The target was a MafI family immunity protein from Actinomycetes.

Target sequence, possibly a single domain: MSPEEYLGAVKAVAWEAADYLPAERLAEVHSLIDHGEPAEGLCSLAWAIVNEQVQVPAALINAIYEFTAEVIEDEFMPTDLRKFQLSDGGR

Starting nanobody, numbered sequentially along the chain: EVQLQASGGGLVQPGGSLRLSCAASGISLNFAGLSWYRQAPGKQREVVATISFLGILKYQDSVEGRFTISRDMAKNTVYLQMNSLKPEDTAVYFCNAIVFGLDELDYWGQGTQVTVSS

Structure prediction before any mutation:
Amino acid sequence: MSPEEYLGAVKAVAWEAADYLPAERLAEVHSLIDHGEPAEGLCSLAWAIVNEQVQVPAALINAIYEFTAEVIEDEFMPTDLRKFQLSDGGR
Amino acid sequence: EVQLQASGGGLVQPGGSLRLSCAASGISLNFAGLSWYRQAPGKQREVVATISFLGILKYQDSVEGRFTISRDMAKNTVYLQMNSLKPEDTAVYFCNAIVFGLDELDYWGQGTQVTVSS
Repeated sequence: MSPEEYLGAVKAVAWEAADYLPAERLAEVHSLIDHGEPAEGLCSLAWAIVNEQVQVPAALINAIYEFTAEVIEDEFMPTDLRKFQLSDGGR
Repeated sequence: EVQLQASGGGLVQPGGSLRLSCAASGISLNFAGLSWYRQAPGKQREVVATISFLGILKYQDSVEGRFTISRDMAKNTVYLQMNSLKPEDTAVYFCNAIVFGLDELDYWGQGTQVTVSS
């Protein structure tokens, strides 16, 4: 995946999160992505999901892990993100 | 030059089925959000079905359970399978692609007519 493709994918994930999280909680996510820290933006999104206790589709959680896996160390990611996966629509 | 080419419309009886296709050229749909819209005579264009970049499906309430959006990335094409068609589904159908990158780019196809009449 090229750097441009990676950035586009991360932006698409963050854009999709707007269906589940309020804009104020996504401001840091977008700021990090826009200032050259796309993986850190997705880490912030993972914490926003947990802190807001919102249910989100499995595809969104899968993408967060996929695009952070080789950049963000596990200790910085929430350990309970999967608890917020939608049981019916998350597939 | 970017083009979205919608096809598959036609005249069908109530209860019938149609499959719409929208082939993209000049862009890849791999990192795109894809939608079908429709516009009936005298009405505003409305979203019918969406498949997000992540593969998340959303449908207008009036078509859920009857219509299915899908994509084939090898053919760079998005589809709308329309079953159990009703006269109120009569409209021009349009495909739309939003492509993410440095800038967000929004592309529209030419419409295809669907007419449901007895």

Every structure and every effect on binding described here was predicted by computation, not measured.

The first variant, with arginine in place of Gly101 in the nanobody's CDR3, was predicted to weaken binding. Glycine had made a backbone hydrogen bond to target Lys11. Arginine lost it and only grazed target Glu4 and Gly8, suggesting that a long side chain disturbed the loop's fit against this helix.

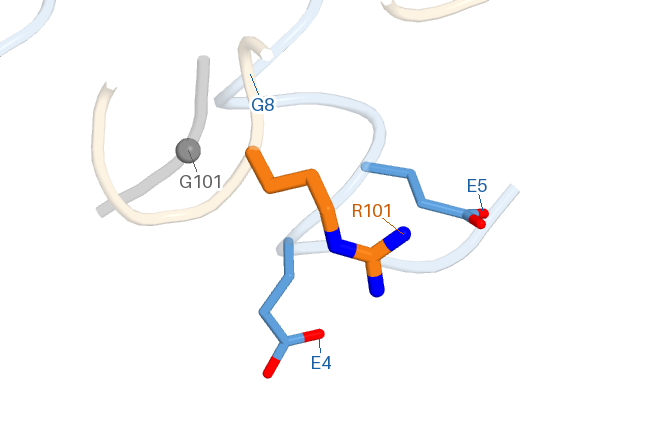
Arginine in place of Gly101 near target Glu4, Glu5 and Gly8, with the old side chain gray, the new orange and target residues blue. Throughout, dashed lines are the polar contacts of just the one model drawn; the description keeps to bonds found in a majority of the models.

Arginine in place of Ile56, tyrosine in place of Phe100 and threonine in place of Gly101 were together predicted to diminish binding sharply. Ile56 in CDR2 had rested on target Glu16, Pro57 and Ala59, and Phe100 in CDR3 on target Gly8, Ala12 and Trp15. No reliable complex emerged, so the loss could not be assigned to any one mutation.

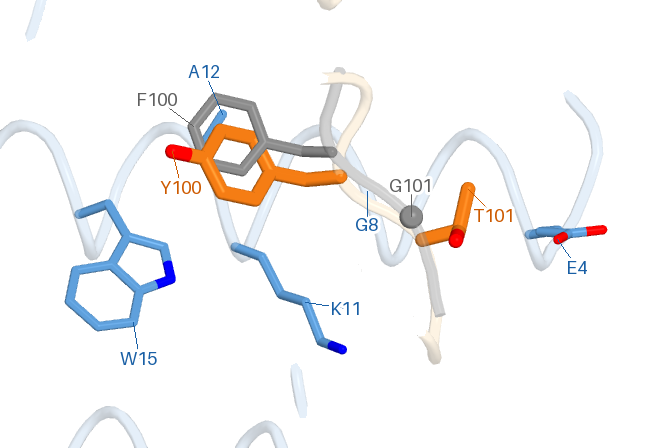
Tyrosine in place of Phe100 and threonine in place of Gly101, with target Gly8, Lys11, Ala12 and Trp15.

A variant with leucine in place of Ile56, asparagine in place of Lys58 and methionine in place of Phe100 was predicted to weaken binding. Its placement on the target was uncertain. Neutral asparagine could not have kept the salt bridge from Lys58 in CDR2 to target Asp19, and methionine lacked phenylalanine's flat ring, but their separate effects were unknown.

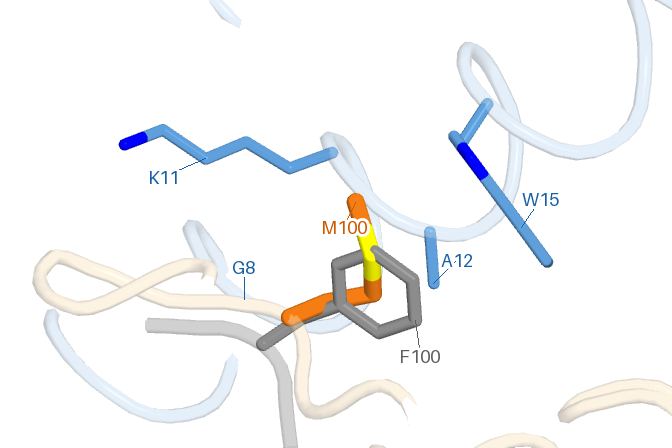
Methionine in place of Phe100, with target Gly8, Lys11, Ala12 and Trp15.

Aspartate in place of Ser52, in CDR2, was predicted to diminish binding. Serine had hydrogen-bonded to target Glu16, whereas aspartate put one negative charge beside another. The nanobody's Lys58 gained a salt bridge to that glutamate while its Leu54 lost contact with it. Repulsion and the missing hydrogen bond probably outweighed the new bridge.

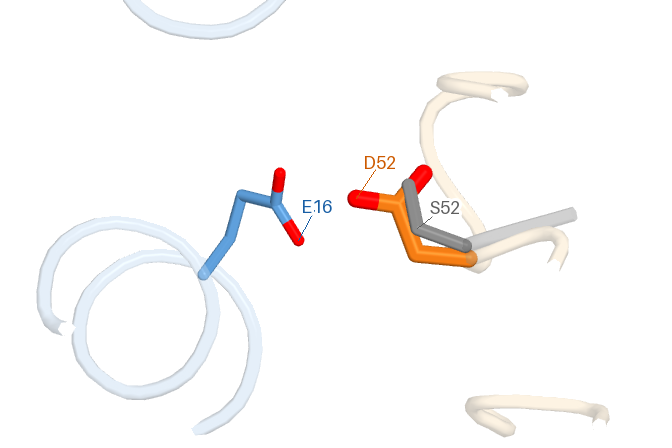
Aspartate in place of Ser52, with target Glu16.

With lysine in place of Phe31, tyrosine in place of Ser52 and arginine in place of Gly101, binding was predicted to weaken greatly. Phe31 in CDR1 had lain against target Met1 and Glu5. Removing that ring and enlarging two small interface residues may all have contributed, though the modelled complex was too uncertain to show how.

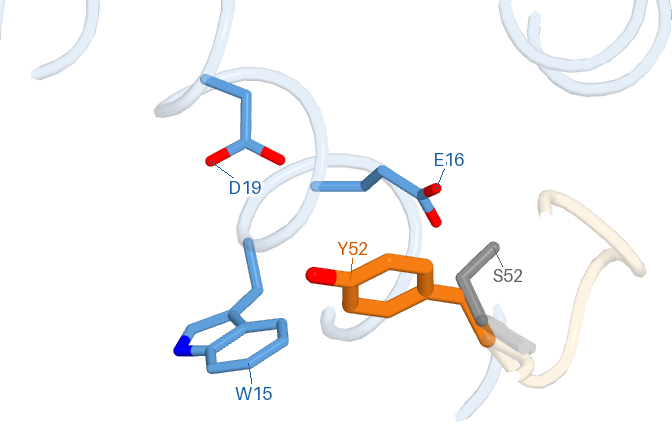
Tyrosine in place of Ser52, with the variant overlaid on the earlier design's pose near target Trp15, Glu16 and Asp19.

Phenylalanine in place of Leu54, in CDR2, was predicted to diminish binding severely. Leucine had nestled among target Val13, Glu16, Ala59, Leu60 and Ala63, a mostly nonpolar site between helices. The variant had no dependable binding mode. Since both side chains are hydrophobic, the likely problem was the ring's size and shape.

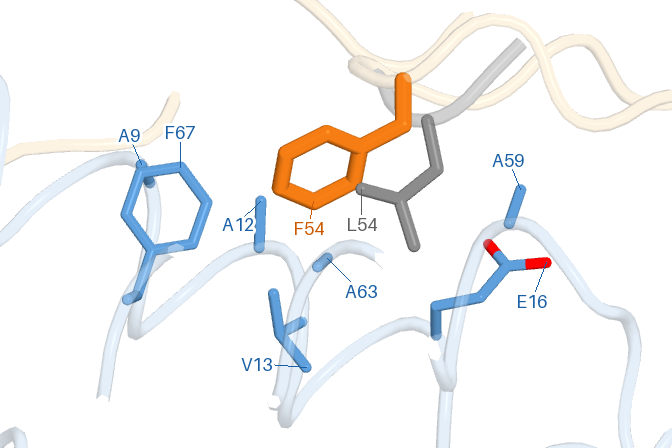
Phenylalanine in place of Leu54, with target Val13, Glu16, Ala59, Ala63 and Phe67.

Pairing glutamine in place of Leu54 with methionine in place of Ile98 was predicted to weaken binding substantially. Ile98 in CDR3 had leaned on target Trp15. A polar amide would plausibly be a poor substitute in leucine's nonpolar site, but with two mutations and no trustworthy complex, that remained an inference.

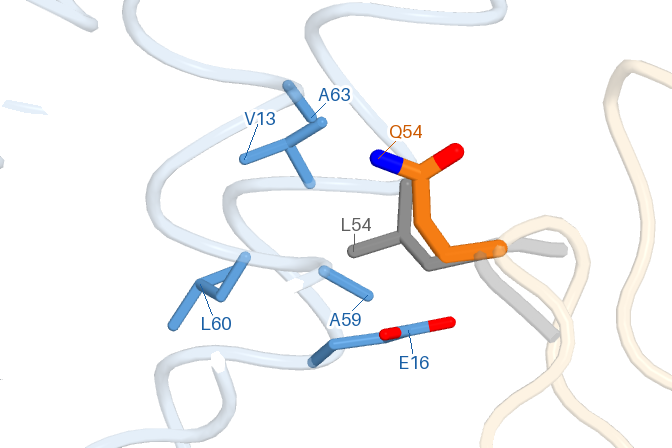
Glutamine in place of Leu54, with target Val13, Glu16, Ala59, Leu60 and Ala63.

Glutamine in place of Leu102, in CDR3, was predicted to leave binding about the same. Both residues hydrogen-bonded to target Lys11 through the backbone, which probably explained why this side-chain swap mattered so little. The starting design remained the incumbent.

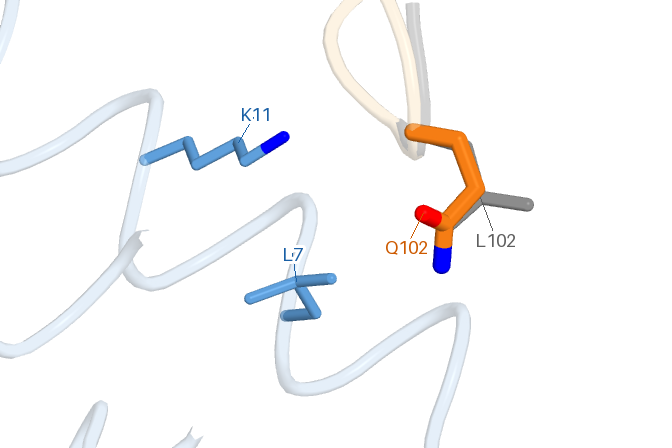
Glutamine in place of Leu102, with target Leu7 and Lys11.

Isoleucine in place of Phe53, together with threonine in place of Gly101, was predicted to diminish binding greatly. The CDR2 ring had covered target Ala9 and Ala12, whose small side chains leave room for a broad partner. Either poorer coverage or a disturbed CDR3 backbone could have been responsible, as the variant could not be placed with confidence.

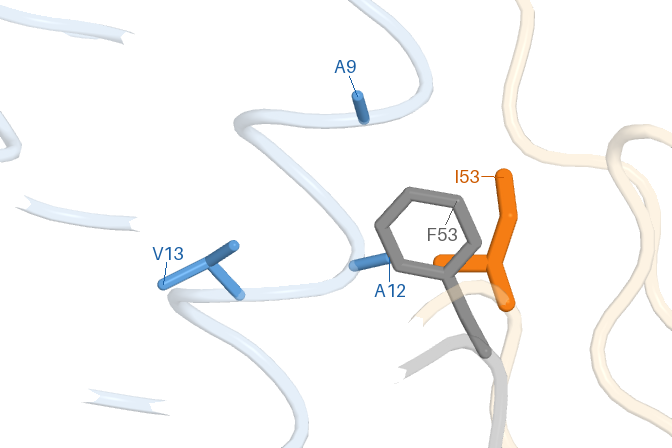
Isoleucine in place of Phe53, with target Ala9, Ala12 and Val13.

Tyrosine in place of Phe53, threonine in place of Leu57 and glutamate in place of Asp103 were jointly predicted to boost binding. Tyrosine kept the aromatic contact with target Ala9 and Ala12 and also reached target Val13. Position 57 in CDR2 made no lasting contact before or after, while Glu103 in CDR3 newly brushed target Lys11. Broader packing may have helped, although no mutation was isolated. All three were carried forward in the new incumbent.

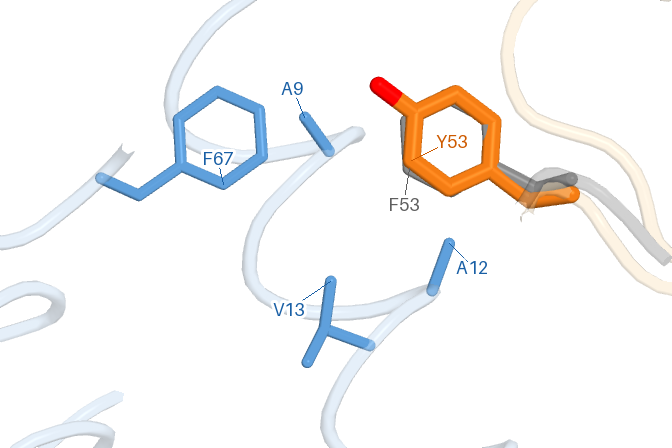
Tyrosine in place of Phe53, with target Ala9, Ala12, Val13 and Phe67.

Isoleucine in place of Glu104, in CDR3, was predicted to strengthen binding. Glutamate had hydrogen-bonded to target Trp15 in the starting design but had no stable contact in the incumbent. Isoleucine settled against that tryptophan, and hydrophobic packing on the large ring was the likely benefit, even though the nanobody's Tyr53 lost contact with target Val13. This variant became the incumbent.

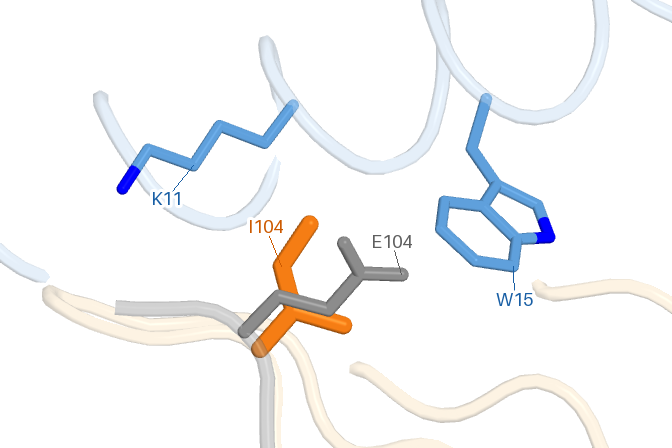
Isoleucine in place of Glu104, with target Lys11 and Trp15.

The combination of isoleucine in place of Ser52, methionine in place of Leu54 and leucine in place of Phe100 was predicted to weaken binding drastically. No credible complex was obtained. Isoleucine had no hydroxyl to offer target Glu16, methionine altered the shape presented to target Ala59 and Leu60, and leucine removed the ring beside target Trp15. Any of these might have mattered.

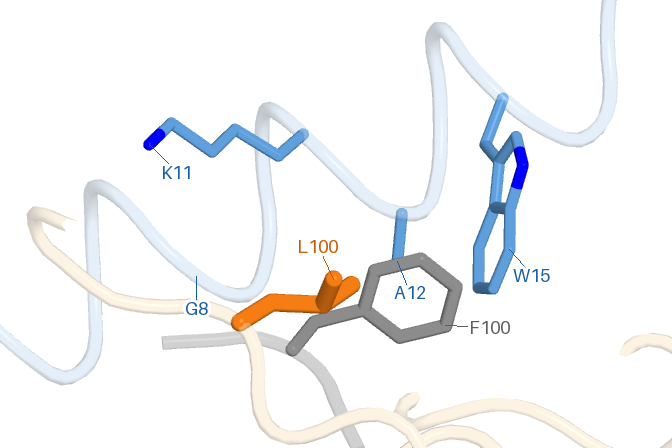
Leucine in place of Phe100, with target Gly8, Lys11, Ala12 and Trp15.

Phenylalanine in place of Tyr53, glutamate in place of Leu102 and glutamate in place of Ile104 were predicted to diminish binding heavily. Phenylalanine kept target Ala9 and Ala12 and added target Val13 and Phe67. However, Glu102 lost leucine's packing on target Glu4 while retaining the backbone bond, Glu104 left target Trp15, and the nanobody's Phe31 slipped off target Glu5. Reversing the earlier gain at position 104 probably accounted for part of the decline.

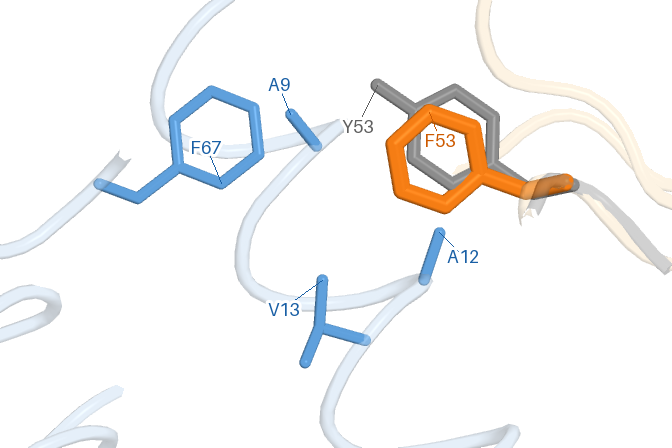
Phenylalanine in place of Tyr53, with target Ala9, Ala12, Val13 and Phe67.

Binding was predicted to strengthen with threonine in place of Gly33 and glutamate in place of Asp106. Threonine in CDR1 lightly touched target Trp15, where glycine had made no consistent contact, and position 106 in CDR3 had no steady partner either way. These contacts did little to explain the gain. Both mutations passed into the new incumbent.

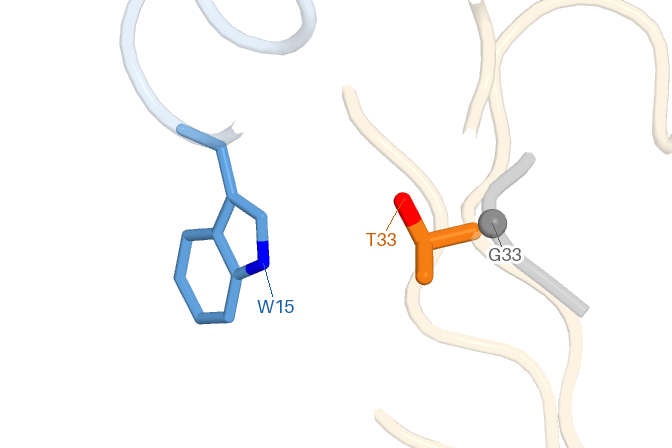
Threonine in place of Gly33, with target Trp15.

A variant carrying phenylalanine in place of Tyr53 and arginine in place of Leu102 was predicted to weaken binding by a wide margin. Phenylalanine lost the contact with target Val13, which tyrosine had regained in the incumbent. Arginine kept the backbone bond to target Lys11 but gave up the packing on target Glu4. With glutamine tolerated earlier, a charge at 102 may have been costly, but both charged residues had been tried alongside the loss of tyrosine.

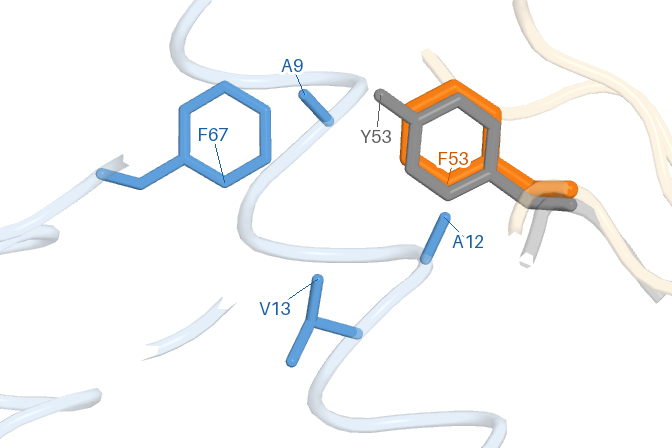
Phenylalanine in place of Tyr53, with target Ala9, Ala12, Val13 and Phe67.

Leucine in place of Ile56, leucine in place of Ile98 and glycine in place of Glu103 were predicted to diminish binding steeply. Leu56 still met target Glu16 and Pro57, Leu98 still met target Trp15, and position 103 still skimmed target Lys11. The unchanged contacts did not explain the result, though altered branching or a looser CDR3 might have contributed.

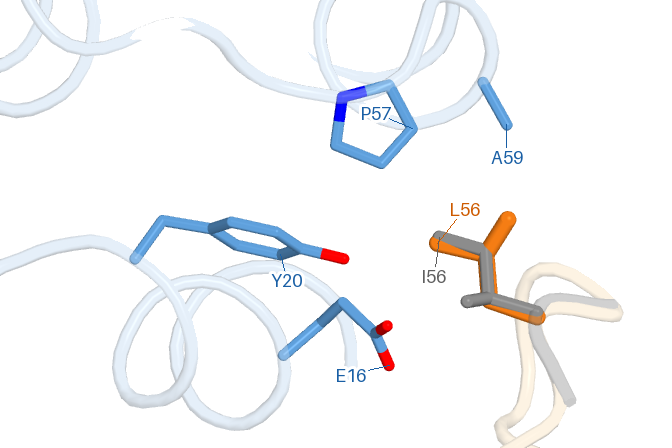
Leucine in place of Ile56, with target Glu16, Tyr20, Pro57 and Ala59.

The best design overall was the incumbent carrying Thr33, Tyr53, Thr57, Glu103, Ile104 and Glu106. It was predicted to bind far more strongly than the starting nanobody, through a confidently modelled interface.

Final sequence: EVQLQASGGGLVQPGGSLRLSCAASGISLNFATLSWYRQAPGKQREVVATISYLGITKYQDSVEGRFTISRDMAKNTVYLQMNSLKPEDTAVYFCNAIVFGLEILEYWGQGTQVTVSS

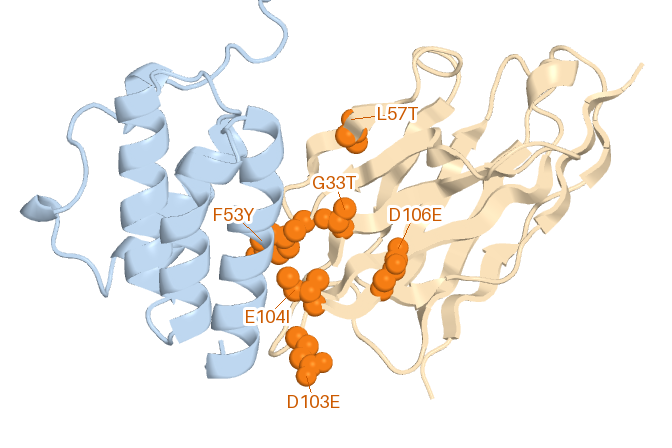
The whole final complex, with the target pale blue, the nanobody pale orange and side chains that differ from the start as orange spheres.

Overall, the predictions favored a binder that covered the target helix from Glu4 to Asp19 with hydrophobic side chains, supported by a few polar bonds. Target Trp15 was met by the nanobody's Ile98, Phe100 and Ile104, with isoleucine preferred to glutamate at 104. The best design laid aromatic rings at 31, 53 and 100 over the target's small Gly8, Ala9 and Ala12, although those positions were never changed alone. Beside target Ala59 and Leu60, the predictions favored leucine at 54, with Ile56 next to target Pro57.

The favored polar contacts were a small, neutral Ser52 bonding to target Glu16, a positive Lys58 pairing with target Asp19, and the backbone of Gly101 and Leu102 bonding to target Lys11. The clearest things to avoid were a negative charge at 52, a bulky ring at 54 and arginine at 101. Less certainly, the predictions argued against charged side chains at 102 and against treating leucine and isoleucine as interchangeable at 56 and 98.